The target is the HTH-type transcriptional regulator ywnA: MDTKFAQAIHALVYISETTEIASSQALAKSVGTNPSHIRKITSMLKQAALIESSQGKAGFTLVKPKESITLAEIYQAVHPDKYLFNLHQTPHPQCPIGKRISLVLKPTFDQFKQDLANSLGTKTLSQLIDDLYYSTNNSTL

The starting antibody Fv, numbered sequentially along each chain, is: VH: QVQLVQSGAEVKKPGASVKVSCKAFGYTFTGYPIHWVRQAPGQGLEWVGWILIKTGNTNYAQKFQGRVTMTRDTSISTAYMELSRLRSDDTAVYYCARGLDRTPHLAIWGQGTMVTVSS VL: DIQMTQSPSSVSASVGDRVTIACRASESIFNGRNWYQQRPGKAPQLLIYAISTLASGVPSRFSGSGSGTDFTLTINSLQPEDFATYYCQQVGLGTLTFGGGTKLEIK

In silico complex, binder last:
Amino acid sequence: MDTKFAQAIHALVYISETTEIASSQALAKSVGTNPSHIRKITSMLKQAALIESSQGKAGFTLVKPKESITLAEIYQAVHPDKYLFNLHQTPHPQCPIGKRISLVLKPTFDQFKQDLANSLGTKTLSQLIDDLYYSTNNSTL
Amino acid sequence: QVQLVQSGAEVKKPGASVKVSCKAFGYTFTGYPIHWVRQAPGQGLEWVGWILIKTGNTNYAQKFQGRVTMTRDTSISTAYMELSRLRSDDTAVYYCARGLDRTPHLAIWGQGTMVTVSS
Amino acid sequence: DIQMTQSPSSVSASVGDRVTIACRASESIFNGRNWYQQRPGKAPQLLIYAISTLASGVPSRFSGSGSGTDFTLTINSLQPEDFATYYCQQVGLGTLTFGGGTKLEIK
């Protein structure tokens, strides 16, 4: 399980809310990762049309309002292949269980993917930013 | 229209408590935090704290920690701020305010409640 | 908590003048930087939020700018109704802080 989703959210919050230039270097520093890794994240966000480069500056801005950016879009941006729960490809062809297990698992996995997509689609970047502004120093996860 | 209407002026003695109410109109009360801000006569604005109406969670400025309690009653769309162990320097106008949206850009203000603390 | 320094504490100016009011936060932080106008005996009114965005109904003679720890309010061509007290505000994480205020008086 990787942290790209959390890092993408962190980067988008920084880009949305910072008073500084949101450069790759600033993002890497804030997120606590190396510049090469943050450039991968920003490339994915840029390809998904969530951020753009500033006009002649070395910084990023949001393409659309934070109220319009869903967590589903952010997740899709950093996990573009959509294969969260993959079926194993080649069960033993002569095993009775192996012949049927994909037919049994597929509806269940499809439902899990749909449930996750629905849940992520109900939350926006702006709602997370609101939670940040209404956090406390003694908040624990 | 969206508005916040506060309770009337109060005169209190030192050591007493005061509870100011703030009734919301024209919007979904649980959808927006309420902030409290005070202003002593001739002085600037001072943030007291906020309450998240949906959950009841609060945060107070350090200066007021231990003396202020913010509550709400969602059945009557009303927020409350109670300040205890009053001192003469608590004499101020107390405002409730709401953000433009859920953010703390305080666009909607109550009319203010004068609290006078005198012996 | 964030400390705010607002200057000047008062300004005397004439109708038609340009006035600039400054605030400095003790930390470089998020763009939750607001300005409020308060007329005597009235509640404050949101004037500018997010450094430079005018609140609804605010005339274009008001503008905000800033970066890092510093931000300003500029009023071009003062009108009689602009003589009031102005407060800057910084939105922190879980807290808010107001500047000390600037009283704008007619000369």

All structures and binding outcomes here are computed predictions, not measurements.

What happens when heavy N59D is made in CDR-H2? Predicted affinity falls. Heavy Asn59 rests against target Thr136, and aspartate keeps its shape while adding a negative charge, which may be unwelcome at this acidic site. The variant cannot be placed reliably on the target, so that remains an inference. The starting design stays as the template, the best design so far.

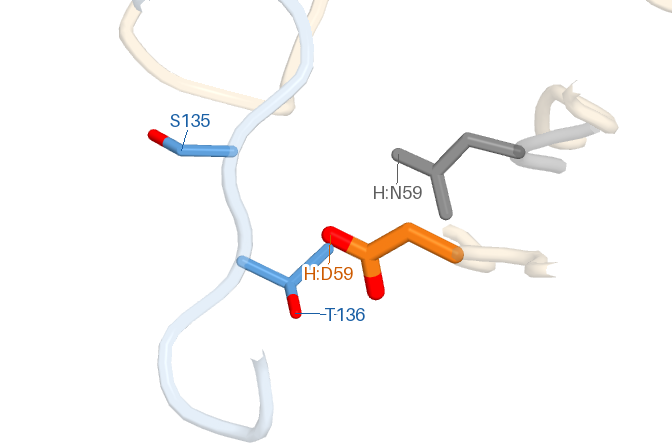
Heavy N59D beside target Ser135 and Thr136, with the old side chain gray, the new one orange and target residues blue. Here and below, any dashes link polar atoms that lie close in one sampled model; the text goes by what most predictions agree on, which may be fewer bonds.

How do light N31S, V91D and L93D fare together? They are expected to reduce affinity and are dropped. In the template, light Asn31 of CDR-L1 hydrogen-bonds to the target backbone at Ser16 and Glu17. In CDR-L3, light Val91 and Leu93 lie against target Tyr133, the leucine also reaching target Leu132. Carboxylates would plausibly suit this hydrophobic patch poorly, but the new contacts are uncertain and no substitution can be singled out.

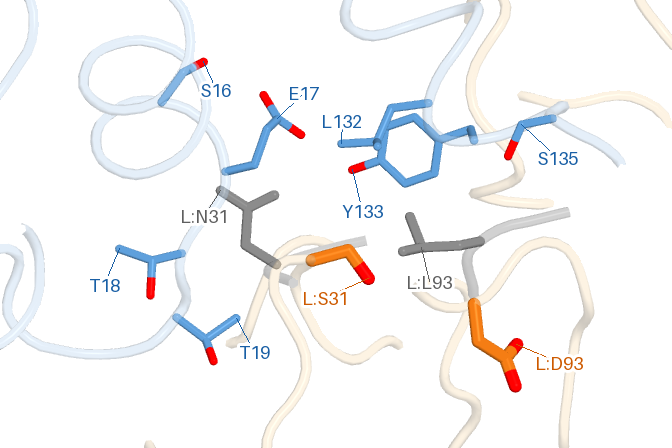
Light N31S and L93D among target residues including Ser16, Glu17, Leu132 and Tyr133.

What about heavy P104S with light G94L? Predicted affinity falls sharply, and the template stands. Heavy Pro104 in CDR-H3 touches target Tyr133 and Tyr134, while light Gly94 in CDR-L3 shares a backbone hydrogen bond with target Tyr133. No dependable complex emerges for the variant, and either change could disturb the fit around these tyrosines.

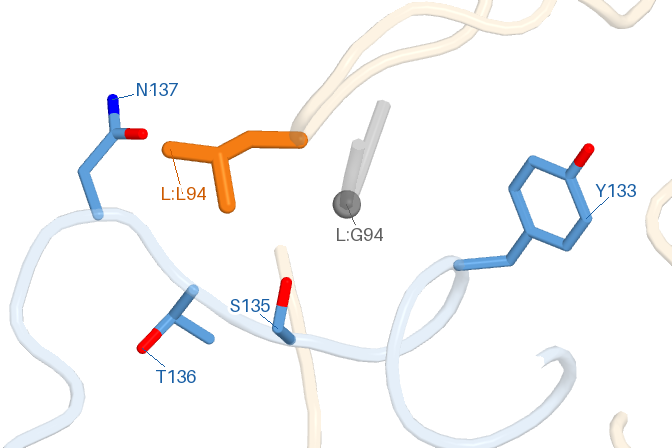
Light G94L, laid onto the template's pose, near target Tyr133, Ser135, Thr136 and Asn137.

What does light S28R do in CDR-L1? Predicted affinity is about unchanged, so serine stays. Its hydrogen bond to target Glu20 becomes a salt bridge with added packing, but light Phe30 loses contact with target Tyr133. Gain and loss may cancel, and a salt bridge competing with water often adds little.

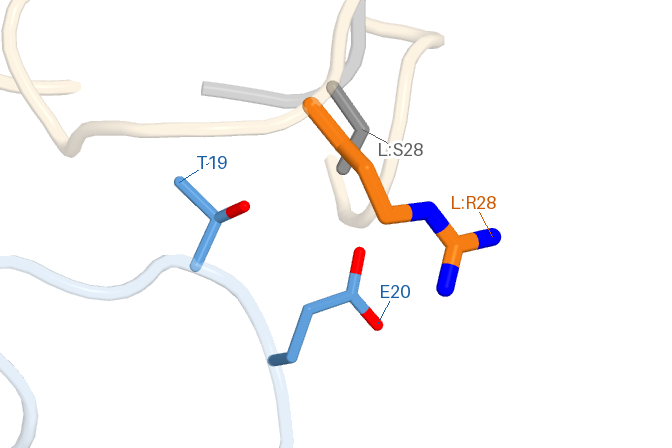
Light S28R next to target Thr19 and Glu20.

And light N31K, in the same loop? This substitution is expected to enhance affinity, and it enters the template. Lysine preserves the hydrogen bonds to the backbone of target Ser16 and Glu17 and extends the packing from target Glu17 to Thr18. Light Ser28 also gains a hydrogen bond to target Thr19. A longer, positive side chain probably suits this acidic stretch, although no salt bridge appears.

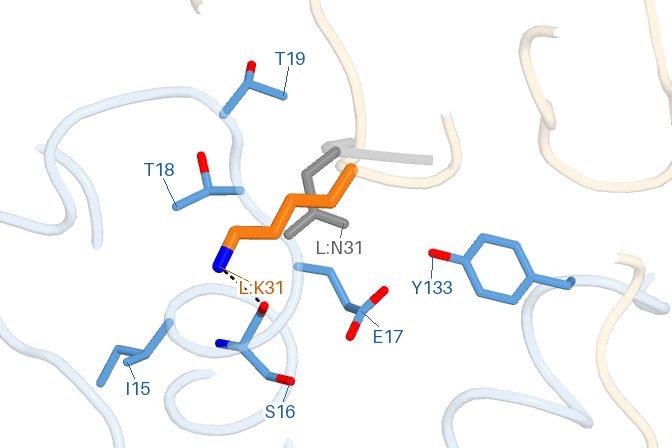
Light N31K with target Ile15 through Thr19 and Tyr133.

What follows from heavy P33I and P104I? A large drop in predicted affinity rules the pair out. Heavy Pro33 in CDR-H1 lies against target Tyr134, and heavy Pro104 against target Tyr133 and Tyr134. Isoleucine is also hydrophobic, but it is bulkier and lacks proline's backbone restraint. Crowding or altered loop shape is possible at either position, though there is no trustworthy pose to check.

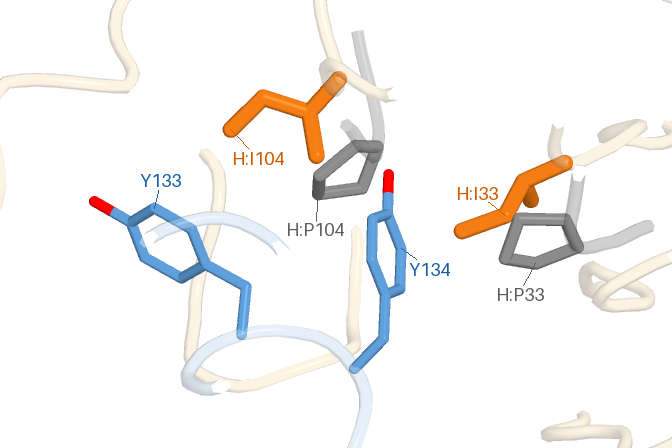
Heavy P33I and P104I around target Tyr133 and Tyr134.

How does the template respond to heavy R102K with light G32Y and L93N? Its predicted affinity falls, so none is kept. Heavy Lys102 retains the arginine's contacts with target Asp130 and Tyr134 but lacks its salt bridge to target Asp131. Light Asn93 gives up packing against target Leu132 and Tyr133, light Gly94 loses its backbone bond, and light Lys31 leaves target Thr18. These losses seem to outweigh light Tyr32's new hydrogen bond to target Lys66 and contact with target Tyr133.

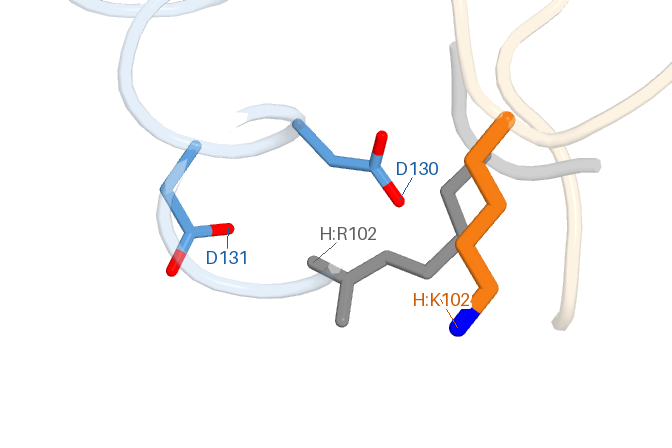
Heavy R102K with target Asp130 and Asp131.

What if light G94Y is the only substitution? It is expected to reduce affinity greatly and is discarded. Glycine brings the CDR-L3 backbone close enough to bond with that of target Tyr133. The variant's placement is unresolved, but an aromatic ring may not fit here, or the loop may need backbone angles that favor glycine.

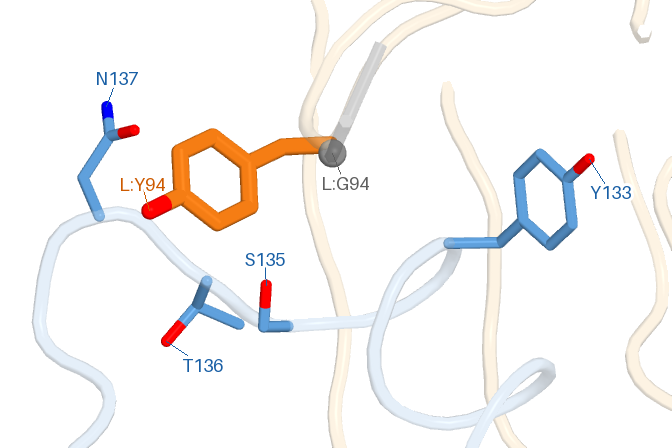
Light G94Y near target Tyr133, Ser135, Thr136 and Asn137.

How does light G94L do alone? Predicted affinity again falls steeply, and glycine remains. As with tyrosine, no reliable binding arrangement is found, consistent with a need for glycine's size or flexibility at this backbone contact. This substitution could account for the third round's result by itself, leaving the effect of heavy P104S unknown.

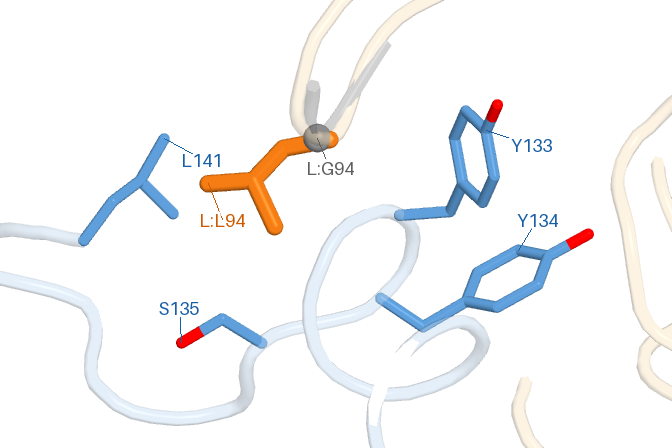
Light G94L near target Tyr133, Tyr134, Ser135 and Leu141.

What comes of pairing light F30L with G92E? Predicted affinity rises, and both join the template. Light Leu30 keeps the phenylalanine's contact with target Glu17 but not with Tyr133, which light position 92 only grazes before and after. Light Ile29 now settles against target Thr18 and Glu20, while light Ser28 loses its hydrogen bonds to target Thr19 and Glu20. CDR-L1 may be seated better, but these contacts do not clearly explain the gain.

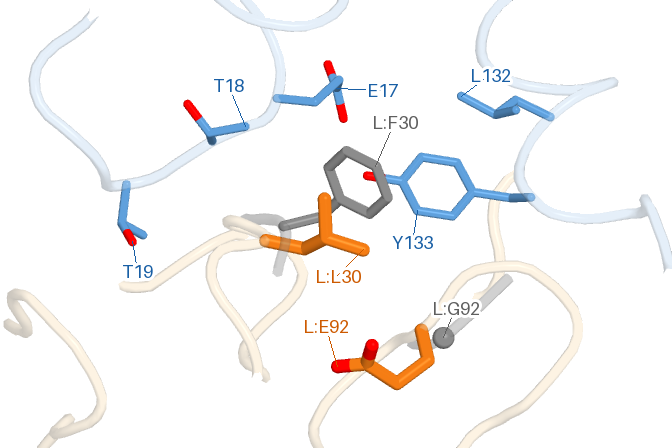
Light F30L and G92E with target Glu17, Thr18, Thr19, Leu132 and Tyr133.

What is the effect of heavy H35W in CDR-H1? It is expected to reduce affinity substantially, so histidine stays. Both side chains hydrogen-bond to target Tyr134 and press against it. With tryptophan, however, heavy Pro104 loses contact with that tyrosine, and heavy Trp50 with target Thr136. The larger ring probably distorts the pocket, at a cost not repaid by gains such as a salt bridge between heavy Arg102 and target Asp130.

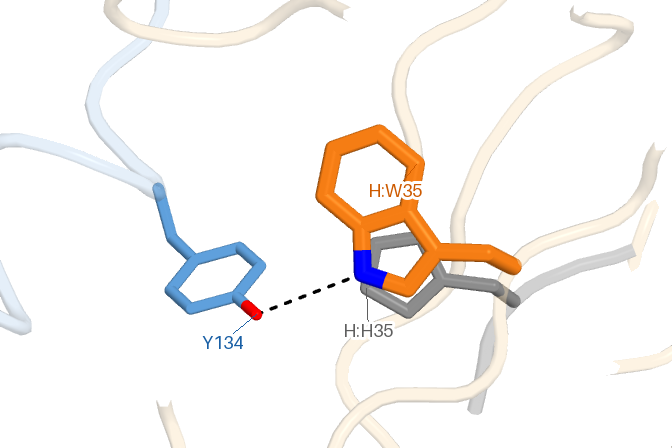
Heavy H35W beside target Tyr134.

Where do heavy T103H and light K31T lead? Predicted affinity falls far below the template's, and both are left behind. Heavy Thr103 hardly meets the target, whereas histidine hydrogen-bonds to target Lys66 and Asp130. Light Thr31, though, touches only target Tyr133, abandoning the lysine's contacts along target Ser16 through Thr19. Losing that hold is the likelier cause, although the two effects are not separated.

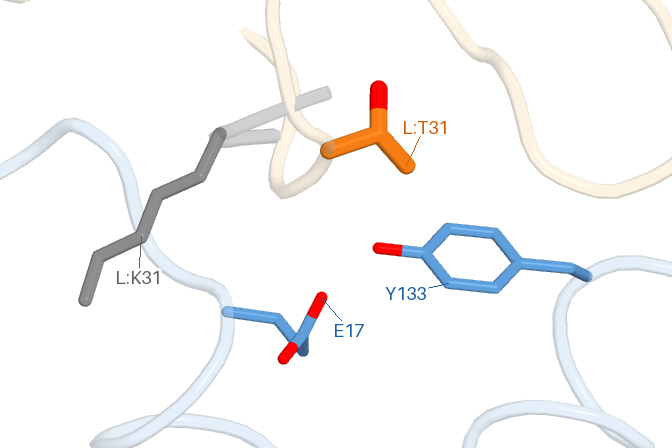
Light K31T near target Glu17 and Tyr133, with the old binder laid onto the new pose.

What do heavy P104V, light I29L and light G32A do together? They are expected to enhance affinity, and the template takes all three. Heavy Val104 still meets target Tyr133 and Tyr134. Light Leu29 trades packing against target Thr18 for a backbone hydrogen bond to it, and light Ala32 reaches target Tyr133 where glycine had no stable contact. A backbone bond to target Tyr134 passes from heavy Arg102 to Thr103, while light Lys31 loses its bond to target Ser16. These modest changes may refine the fit, but none earns individual credit.

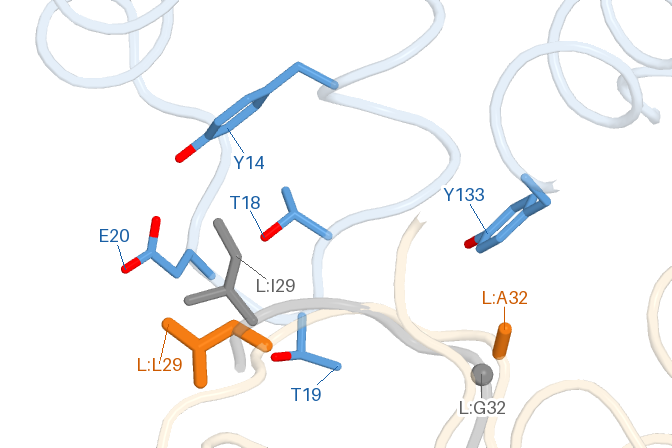
Light I29L and G32A with target Tyr14, Thr18, Thr19, Glu20 and Tyr133.

How about heavy L52G and R102K with light R33E? Predicted affinity falls a long way, and the template is retained. Glycine removes the CDR-H2 leucine's packing against target Tyr134, and lysine again forfeits the salt bridge to target Asp131. Light Arg33 only brushes target Thr19 and glutamate makes no lasting contact, yet light Leu29 and Lys31 lose part of their hold on that target loop. Any of these losses could contribute.

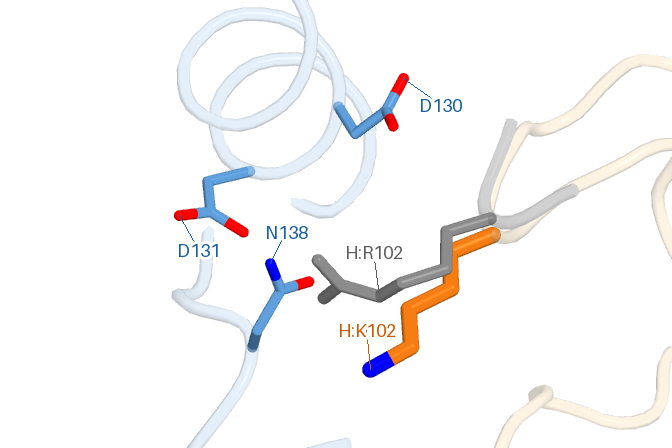
Heavy R102K with target Asp130, Asp131 and Asn138.

The best design carries heavy P104V and light I29L, F30L, N31K, G32A and G92E. Its predicted affinity is far above that of the start, and its interface is modelled with moderate confidence. Its sequence is: VH: QVQLVQSGAEVKKPGASVKVSCKAFGYTFTGYPIHWVRQAPGQGLEWVGWILIKTGNTNYAQKFQGRVTMTRDTSISTAYMELSRLRSDDTAVYYCARGLDRTVHLAIWGQGTMVTVSS VL: DIQMTQSPSSVSASVGDRVTIACRASESLLKARNWYQQRPGKAPQLLIYAISTLASGVPSRFSGSGSGTDFTLTINSLQPEDFATYYCQQVELGTLTFGGGTKLEIK

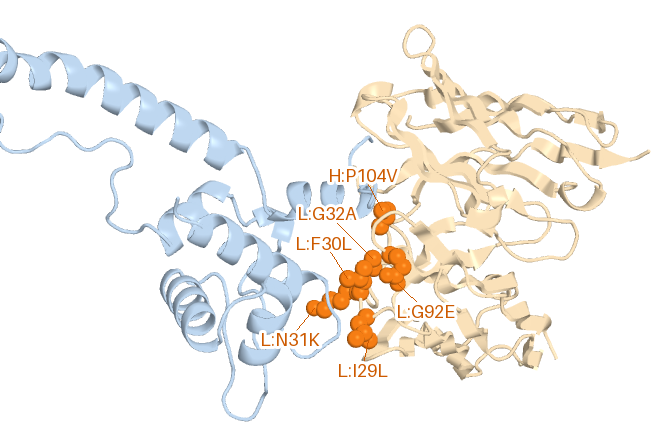
The final complex, with the target pale blue, the binder pale orange and side chains that differ from the start as orange spheres.

What, then, does this target want? The predictions favor a snug fit around its Tyr133 and Tyr134. Target Tyr134 takes a hydrogen bond from heavy His35 and hydrophobic packing from heavy Pro33, Trp50, Leu52 and Val104. Target Tyr133 is met by small or medium aliphatic side chains at heavy Val104 and light Leu30, Ala32, Val91 and Leu93, and by the backbone of light Gly94.

Along target Glu17 through Glu20, the predictions favor backbone hydrogen bonds from CDR-L1, with leucine at light 29 and lysine at light 31. Arginine appears preferable at heavy 102, where it pairs with target Asp131.

They disfavor bulk at light 94 and heavy 35, and aspartate at heavy 59. Less certainly, since these came in combinations, they disfavor polar or acidic replacements for light Val91 and Leu93, short side chains at light 31, isoleucines at heavy 33 and 104 together, and glycine at heavy 52. New polar contacts at the edge do not appear to make up for disturbing the fit around the two tyrosines.